A tryptophan sits on a helix of this target, with leucines, a phenylalanine and a second tryptophan nearby, and arginines and a lysine around the edges. The protein is a bacterial transposase for insertion sequence element IS21-like C-terminal domain-containing protein, and the binder was a 67-residue helical miniprotein.

Target sequence: MRVHIDYHVEVDGHFYSVPYQLVKHQLEVRLTGQTVECFHANQRVASHLRSLHKGRHTTQTEHMPKSHREHAEWTPQRLIRWAEQTGPNTAGVIAYILGRRIHPQHGFRACLGILRLSKQHGEARLEAACQRALALGACSYKSLESILRQGLERLPLAQQNLPLLPDEHINLRGPGYYH

Starting binder: DNELFDIALKIIDEFEKKYGPGESFMFAFLKEMLQEEFEEYKKNGDYEELFKFFKFLLEFLYFFFEQ

Structure prediction before any mutation:
């Protein structure tokens, strides 16, 4: 088995990580019970539990280059930690948005837009708006912007006679920019 | 004038050179956001909003990469 540039080998339709230093080398793969074991120069260099999920990857972090390891988890976690500076409800909204997307790129733009609302309206107002958004199940940039523009974050959650959608657009930036 | 835009773009490029492998989509989004803010500034002349975005950009970059 030849190691791919992403430091994985394909075994039975599933991709398993190996130490990144072995990229472009040939490895011998052995299936033993419920394990996939990889050998280079007669030494075991990787061991994984066998997965039946075709087309998916199993990655051990110790196999990754240091630069990849430092960035592999930082974007979701760092956005959530930054949102925690505003408050737990803001962090909850960010975590919800990031957890829903197969393509994290689509979630990141919305999250950056929401965090920018903190600078535009203040942390206390954004946190209160996020509390309302979580309670109503309306965790999107558009909903939060509407809540803040209309001052709805100050109302008791039992009141729902105000529309969540804007009645008229104020052209600061198109609502589709943040999704 | 456009000096703030050029400074902001240079700063994004410097962070991308230093931290970029594995996070290039984040830097692409930041450049898109910067371009959109500058286009709005060209339309409405609202330098205060452009400067607020620049401050947000600096806070994001330093919090995420330099702390």
């Amino acid at each position: 088995m030849r190691v791919h540039i992403d430091y994985h080998v394909e075994v039975d339709g599933h991709f398993y990580s190996v130490p990144y230093q072995l990229v472009k080398h040939q490895l011998e793969v052995r299936l033993t019970g419920q394990t996939v074991e990889c050998f280079h120069a007669n030494q075991r260099v990787a061991s994984h539990l066998r997965s039946l999920h075709k087309g998916r990857h199993t990655t051990q972090t110790e196999h990754m280059p240091k630069s990849h390891r430092e960035h592999a988890e930082w974007t979701p976690q760092r956005l959530i930690r930054w949102a925690e500076q505003t408050g737990p409800n803001t962090a909850g909204v960010i975590a919800y948005i990031l957890g829903r997307r197969i393509h994290p790129q689509h979630g990141f733009r919305a999250c950056l837009g929401i965090l920018r609302l903190s600078k535009q309206h203040g942390e206390a107002r954004l946190e209160a708006a996020c509390q309302r958004a979580l309670a109503l199940g309306a965790c999107s940039y558009k909903s939060l912007e509407s809540i803040l523009r209309q001052g709805l974050e100050r109302l008791p959650l039992a009141q729902q006679n105000l529309p969540l959608l804007p009645d008229e657009h104020i052209n600061l930036r198109g609502p589709g920019y943040y999704h | 004038d456009n000096e703030l835009f050029d400074i902001a773009l240079k700063i994004i490029d410097e962070f991308e050179k230093k931290y970029g492998p594995g996070e290039s989509f984040m830097f692409a989004f930041l450049k898109e956001m910067l371009q959109e803010e500058f286009e709005e500034y060209k339309k409405n002349g609202d330098y205060e909003e452009l400067f607020k975005f620049f401050k947000f950009l600096l806070e994001f970059l330093y919090f995420f990469f330099e702390q």

Every structure here was predicted, and every verdict on binding was computed from those models rather than measured.

The starting design, which served as the first lead, met the target mainly through its second and third helices. Helix 2 lay against the target's Gln105, Phe108 and Arg109, while phenylalanines on helix 3 gathered around the first of those tryptophans, Trp82.

## Trial 1: Positions 23 and 29

Introducing E23H+F29Y improved predicted binding. In a binder loop, His23 rested against the target's His71, as the glutamate had. On helix 2, Phe29 had touched the target's Gln105 and Phe108, whereas Tyr29 leaned on Arg109. Elsewhere, the binder's Glu36 gained a hydrogen bond to Tyr177, and its Phe63 reached Arg81. Neither substitution could take the credit alone, and both were carried forward.

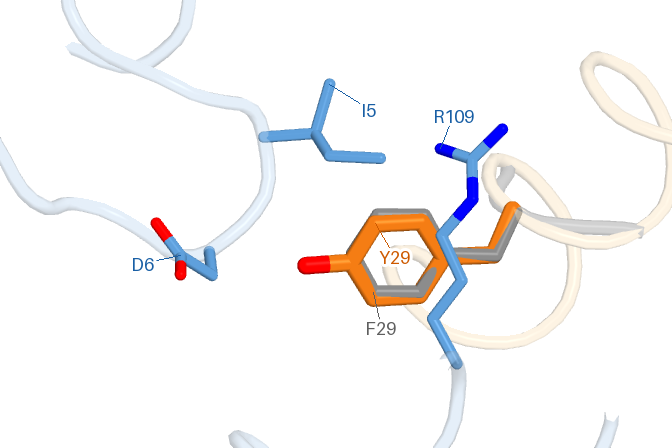
F29Y near the target's Ile5, Asp6 and Arg109, with the old side chain in gray, the new one in orange and target residues in blue. Only one of the repeated predictions is pictured each time, with dashes for its possible hydrogen bonds; the text follows the consensus of the predictions, so the two can differ.

## Trial 2: Position 25

Variant F25W showed a computed gain in affinity. On helix 2, Phe25 had touched only the target's Gln105, but tryptophan also reached Phe108, suggesting that the larger ring covered more nonpolar surface. The binder's Leu30 settled against Phe108 too, and its Phe64 against Trp74, although the hydrogen bond from Glu36 disappeared. Trp25 joined the current lead.

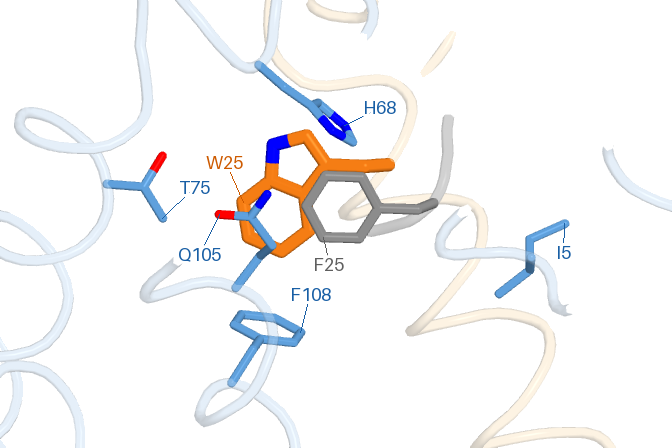
F25W beside the target's His68, Thr75, Gln105 and Phe108.

## Trial 3: Position 29

With Y29I, the binder was predicted to hold the target more tightly. Isoleucine touched the same target residues as tyrosine, Phe108 and Arg109, and the binder's Glu49 lost a salt bridge to Arg116, so the contacts did not explain the gain. A compact, branched side chain may simply have fitted better between the helices. Ile29 was kept.

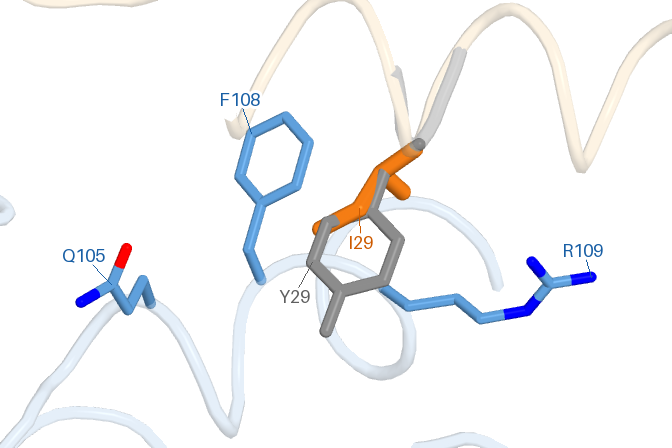
Y29I with the target's Gln105, Phe108 and Arg109.

## Trial 4: Positions 32, 49, 60 and 63

The E32I+E49S+F60E+F63A variant was predicted to bind far less strongly, and the model could not place it reliably. The binder's Glu32 had formed a salt bridge with Arg109, while Glu49 only grazed the target. Phe60 had nestled among the target's Leu79, Trp82, Phe108 and Leu112, and Phe63 had lain against Arg81 and Trp82. Putting a charge into that oily pocket was a likely culprit, though the substitutions could not be separated. None was kept.

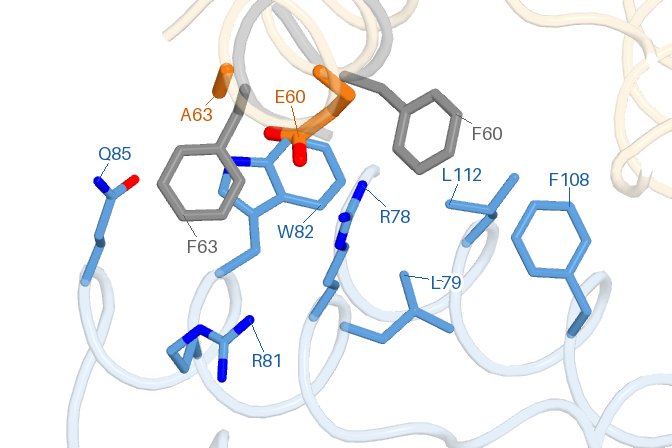
F60E+F63A laid onto the earlier pose, near the target's Leu79, Arg81, Trp82, Phe108 and Leu112.

## Trial 5: Positions 57 and 64

Introducing L57I+F64Y brought an improvement in modelled binding. Both positions sat on helix 3, and residue 57 made no lasting target contact in either form. Tyr64 preserved the phenylalanine's packing and backbone hydrogen bond with the target's Arg78, while also touching Trp74 and hydrogen bonding to Thr75. A ring tipped with a hydroxyl plausibly suited this partly polar edge, though the tyrosine was not tested alone. The pair entered the current lead.

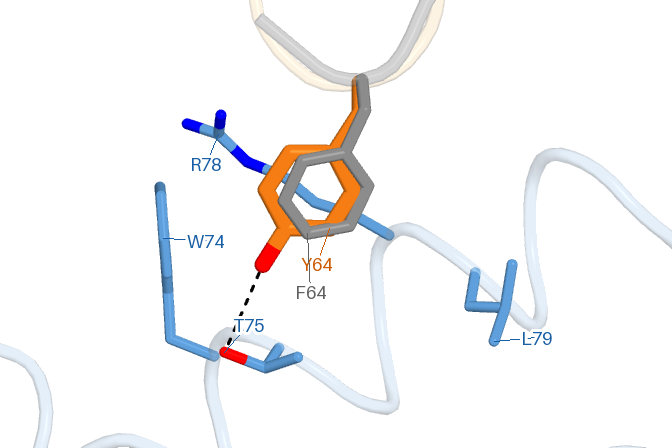
F64Y among the target's Trp74, Thr75, Arg78 and Leu79.

## Trial 6: Positions 7, 13, 49 and 51

For I7E+D13K+E49N+F51Y, the calculation gave a gain in predicted affinity. Positions 7 and 13 on helix 1 and position 51 on helix 3 had no consistent target contact before or after. Glu49, which in the current lead's model formed a salt bridge with the target's Arg116, gave way to an asparagine that hydrogen bonded to it. The pose also shifted, leaving the source of the gain unclear. All four substitutions were carried forward.

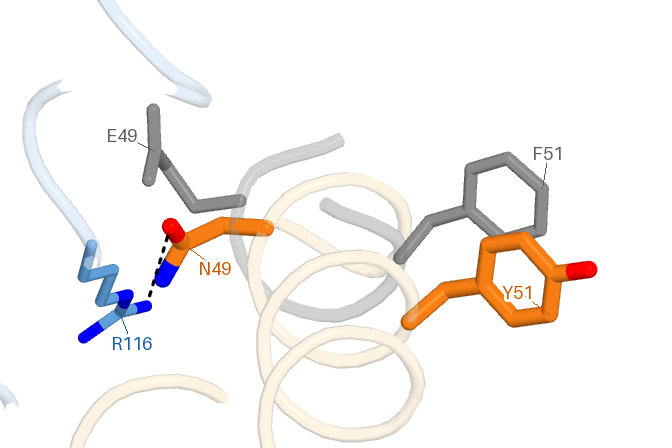
E49N+F51Y shown with the target's Arg116.

## Trial 7: Positions 26 and 36

With M26L+E36P, the binder was expected to hold the target much more loosely. On helix 2, Met26 had spanned the target's Trp74 and Phe108, but the shorter leucine touched only Phe108. Residue 36 had no stable contact either way, though proline lacks a backbone amide hydrogen and may have distorted the helix. The binder's Leu30 also left Phe108, and Asn49 lost its hydrogen bond. The current lead stood.

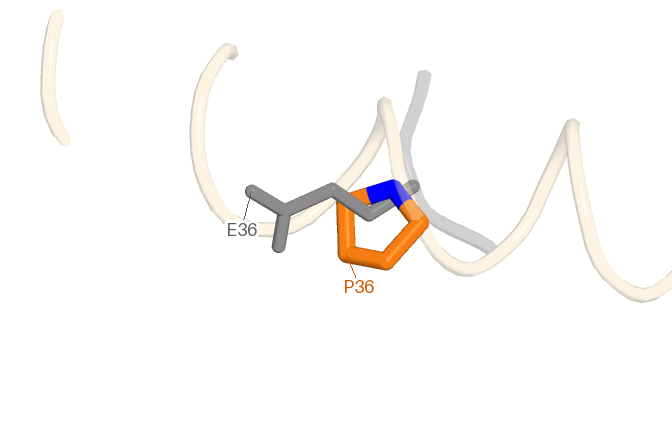
E36P, with no target residue close enough to be drawn.

## Trial 8: Position 60

The F60M variant was computed to bind much less strongly. Of the pocket formed by the target's Leu79, Trp82, Phe108 and Leu112, methionine touched only Trp82. The pose shifted, and the binder's Trp25, Ile29 and Phe56 lost touch with Pro104, Gln105 and Lys119, respectively. A flexible chain, however hydrophobic, apparently could not stand in for the flat ring. Phe60 stayed.

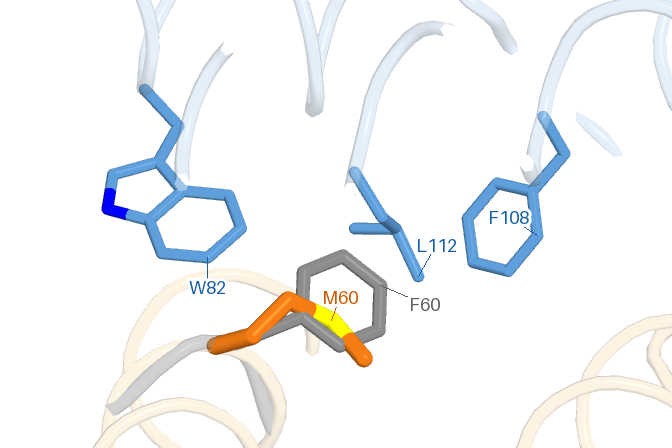
F60M beside the target's Trp82, Phe108 and Leu112.

## Trial 9: Positions 37, 56, 60 and 65

Introducing E37S+F56L+F60L+F65M caused a steep decline in predicted binding and left no trustworthy pose. The binder's Glu37 had paired with the target's Arg116, and Phe56 had stretched across Trp82, Leu112, Leu115, Arg116 and Lys119. Phe60 had filled the neighboring pocket, while Phe65 had no regular partner. Losing both central rings along with a salt bridge may have removed too much of the interface. The variant was dropped.

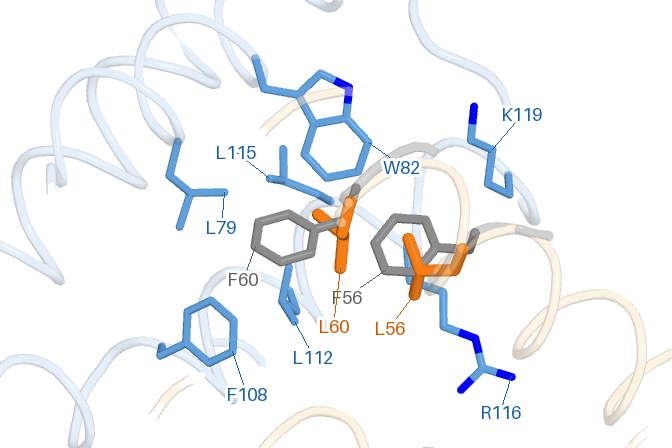
F56L+F60L laid onto the earlier pose, near the target's Trp82, Phe108, Leu112, Leu115 and Arg116.

## Trial 10: Positions 26 and 36

Variant M26W+E36Y showed a large computed loss in affinity. Trp26 touched the target's Thr75, Phe108 and Leu112, but gave up methionine's contact with Trp74. Unlike the glutamate, Tyr36 engaged the target's tail, lying on Tyr177 and hydrogen bonding to the Gly174 backbone. Meanwhile the pose moved, Trp25 lost Trp74 and Pro104, and Tyr64 lost its bond to the Thr75 backbone. The new contacts seemed to come at the expense of better ones, and neither substitution was kept.

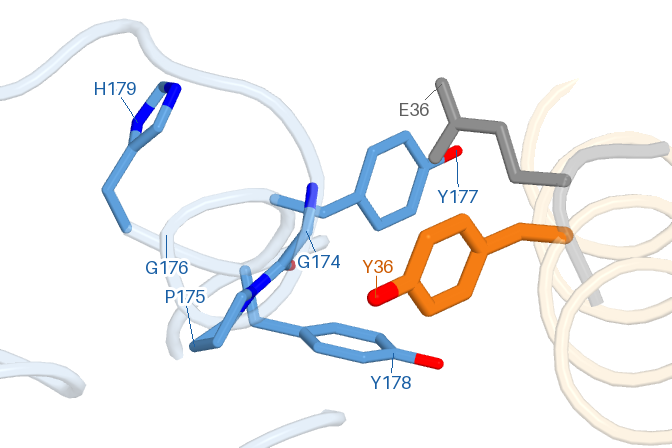
E36Y beside the target's tail, from Gly174 to His179.

## Trial 11: Positions 29 and 49

With I29T+N49L, the modelled grip on the target was far looser. Ile29 had touched the target's Gln105, Phe108 and Arg109, but the smaller, more polar threonine retained only Phe108. Leu49 could not reproduce asparagine's hydrogen bond to Arg116 and merely brushed Gln120. The binder shifted, and Trp25, Met26 and Leu30 all lost packing. Either substitution could have been responsible, and the current lead was unchanged.

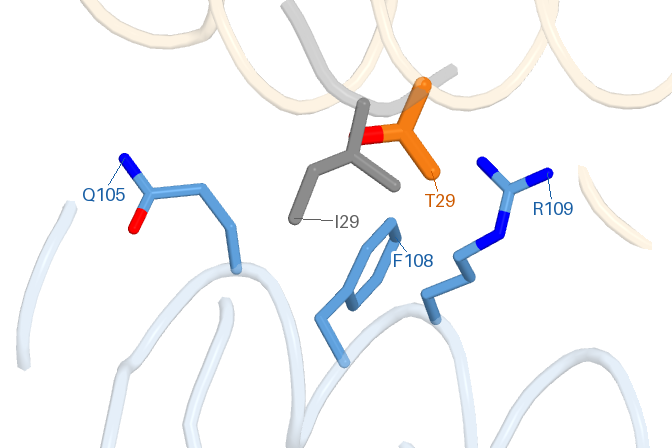
I29T with the target's Gln105, Phe108 and Arg109.

## Trial 12: Position 60

The F60A variant was predicted to bind less strongly. Alanine touched the target's Trp82 but could not reach Leu79, Phe108 or Leu112, presumably leaving the pocket underfilled. The binder's Trp25 gained a hydrogen bond to the Glu70 backbone, and its Glu59 leaned on Trp82. The penalty was milder than with methionine, so side-chain size alone did not account for these results. Phe60 was retained.

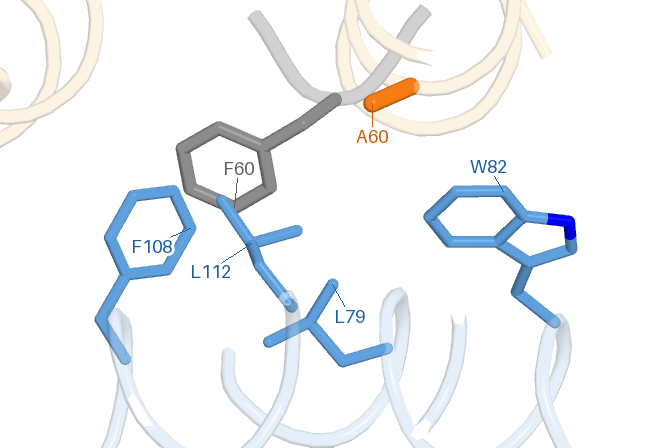
F60A among the target's Leu79, Trp82, Phe108 and Leu112.

## Trial 13: Position 65

Introducing F65I lowered predicted binding. Near the end of helix 3, Phe65 had no persistent target contact, and isoleucine only skimmed the target's His71 and Arg78. The binder's His23 and Gln67 picked up contacts, but Tyr64 lost its hydrogen bond to the Thr75 backbone. The phenylalanine may have helped to position its neighbor, and it stayed in place.

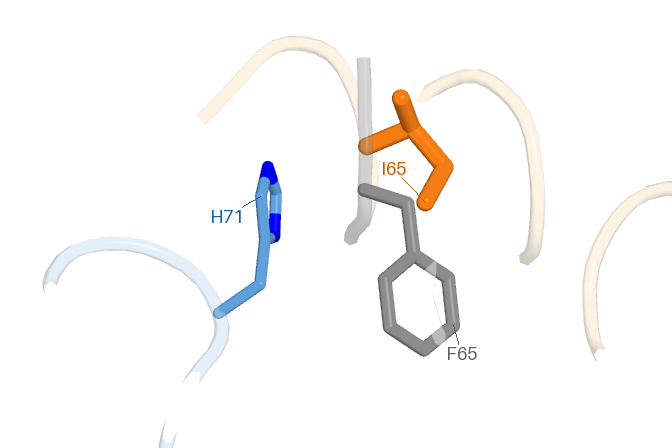
F65I near the target's His71.

## Trial 14: Position 36

Variant E36Q suffered a large loss in computed affinity. Glu36 had no steady partner, whereas Gln36 lay against the target's Trp82 in a different binding pose altogether. Local contacts offered little explanation. Every variant that replaced Glu36 removed a negative charge and fared much worse, so that charge may have helped to orient the binder on an arginine-rich surface. The glutamate was kept.

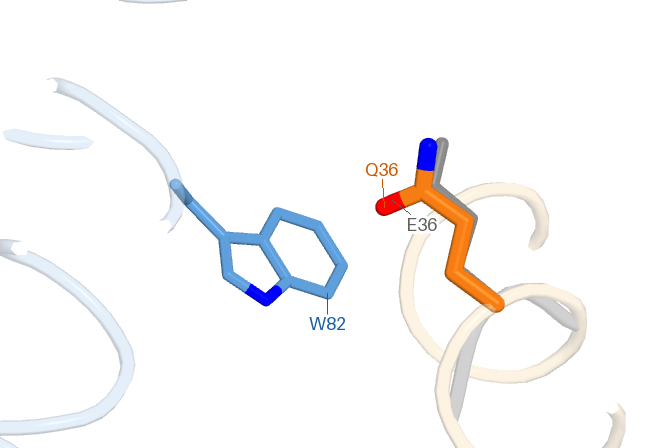
E36Q with the target's Trp82.

## Trial 15: Position 29

With I29F, the binder was predicted to hold the target much more loosely. Restoring the original phenylalanine preserved contact with the target's Gln105 and Phe108 but lost Arg109. Since tyrosine had also done worse than isoleucine, this spot seemed to suit a compact aliphatic side chain better than a ring. Ile29 remained.

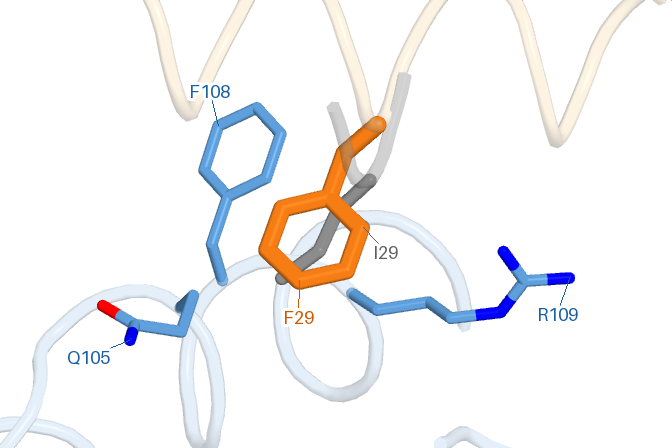
I29F beside the target's Gln105, Phe108 and Arg109.

## The resulting design

The best design was the one from trial 6, carrying I7E+D13K+E23H+F25W+F29I+E49N+F51Y+L57I+F64Y. It was predicted to bind far better than the start, with a confidently modelled interface.

Final binder: DNELFDEALKIIKEFEKKYGPGHSWMFAILKEMLQEEFEEYKKNGDYENLYKFFKFILEFLYFYFEQ

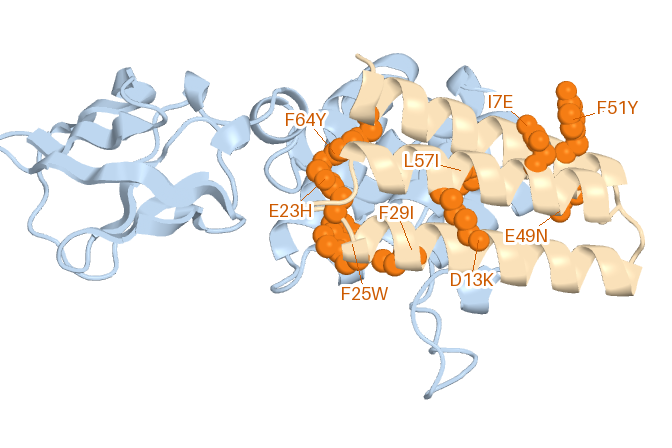
The whole final complex, with the target in pale blue, the binder in pale orange and side chains that differ from the start as orange spheres.

## What this target wants

The predictions favored an aromatic core on binder helix 3. Phe60 filled the pocket of the target's Leu79, Trp82, Phe108 and Leu112, with Phe56 and Phe63 flanking Trp82, although those two were never changed alone. On helix 2, the models preferred a large ring at 25 and a compact, branched hydrophobe at 29, with Met26 and Leu30 completing the cover over Phe108 and Met33 lying on Arg109 and Leu112.

At the rim, the favored design offered polar partners: the binder's Glu37 and Asn49 for Arg116, Glu59 for Lys119, and Tyr64 for the backbone of Thr75 and Arg78. The predictions argued against replacing Phe60, putting a ring at 29, or chasing new contacts at the cost of the existing pose. They also favored keeping Glu36 and Phe65, which mattered despite having no steady contact with the target.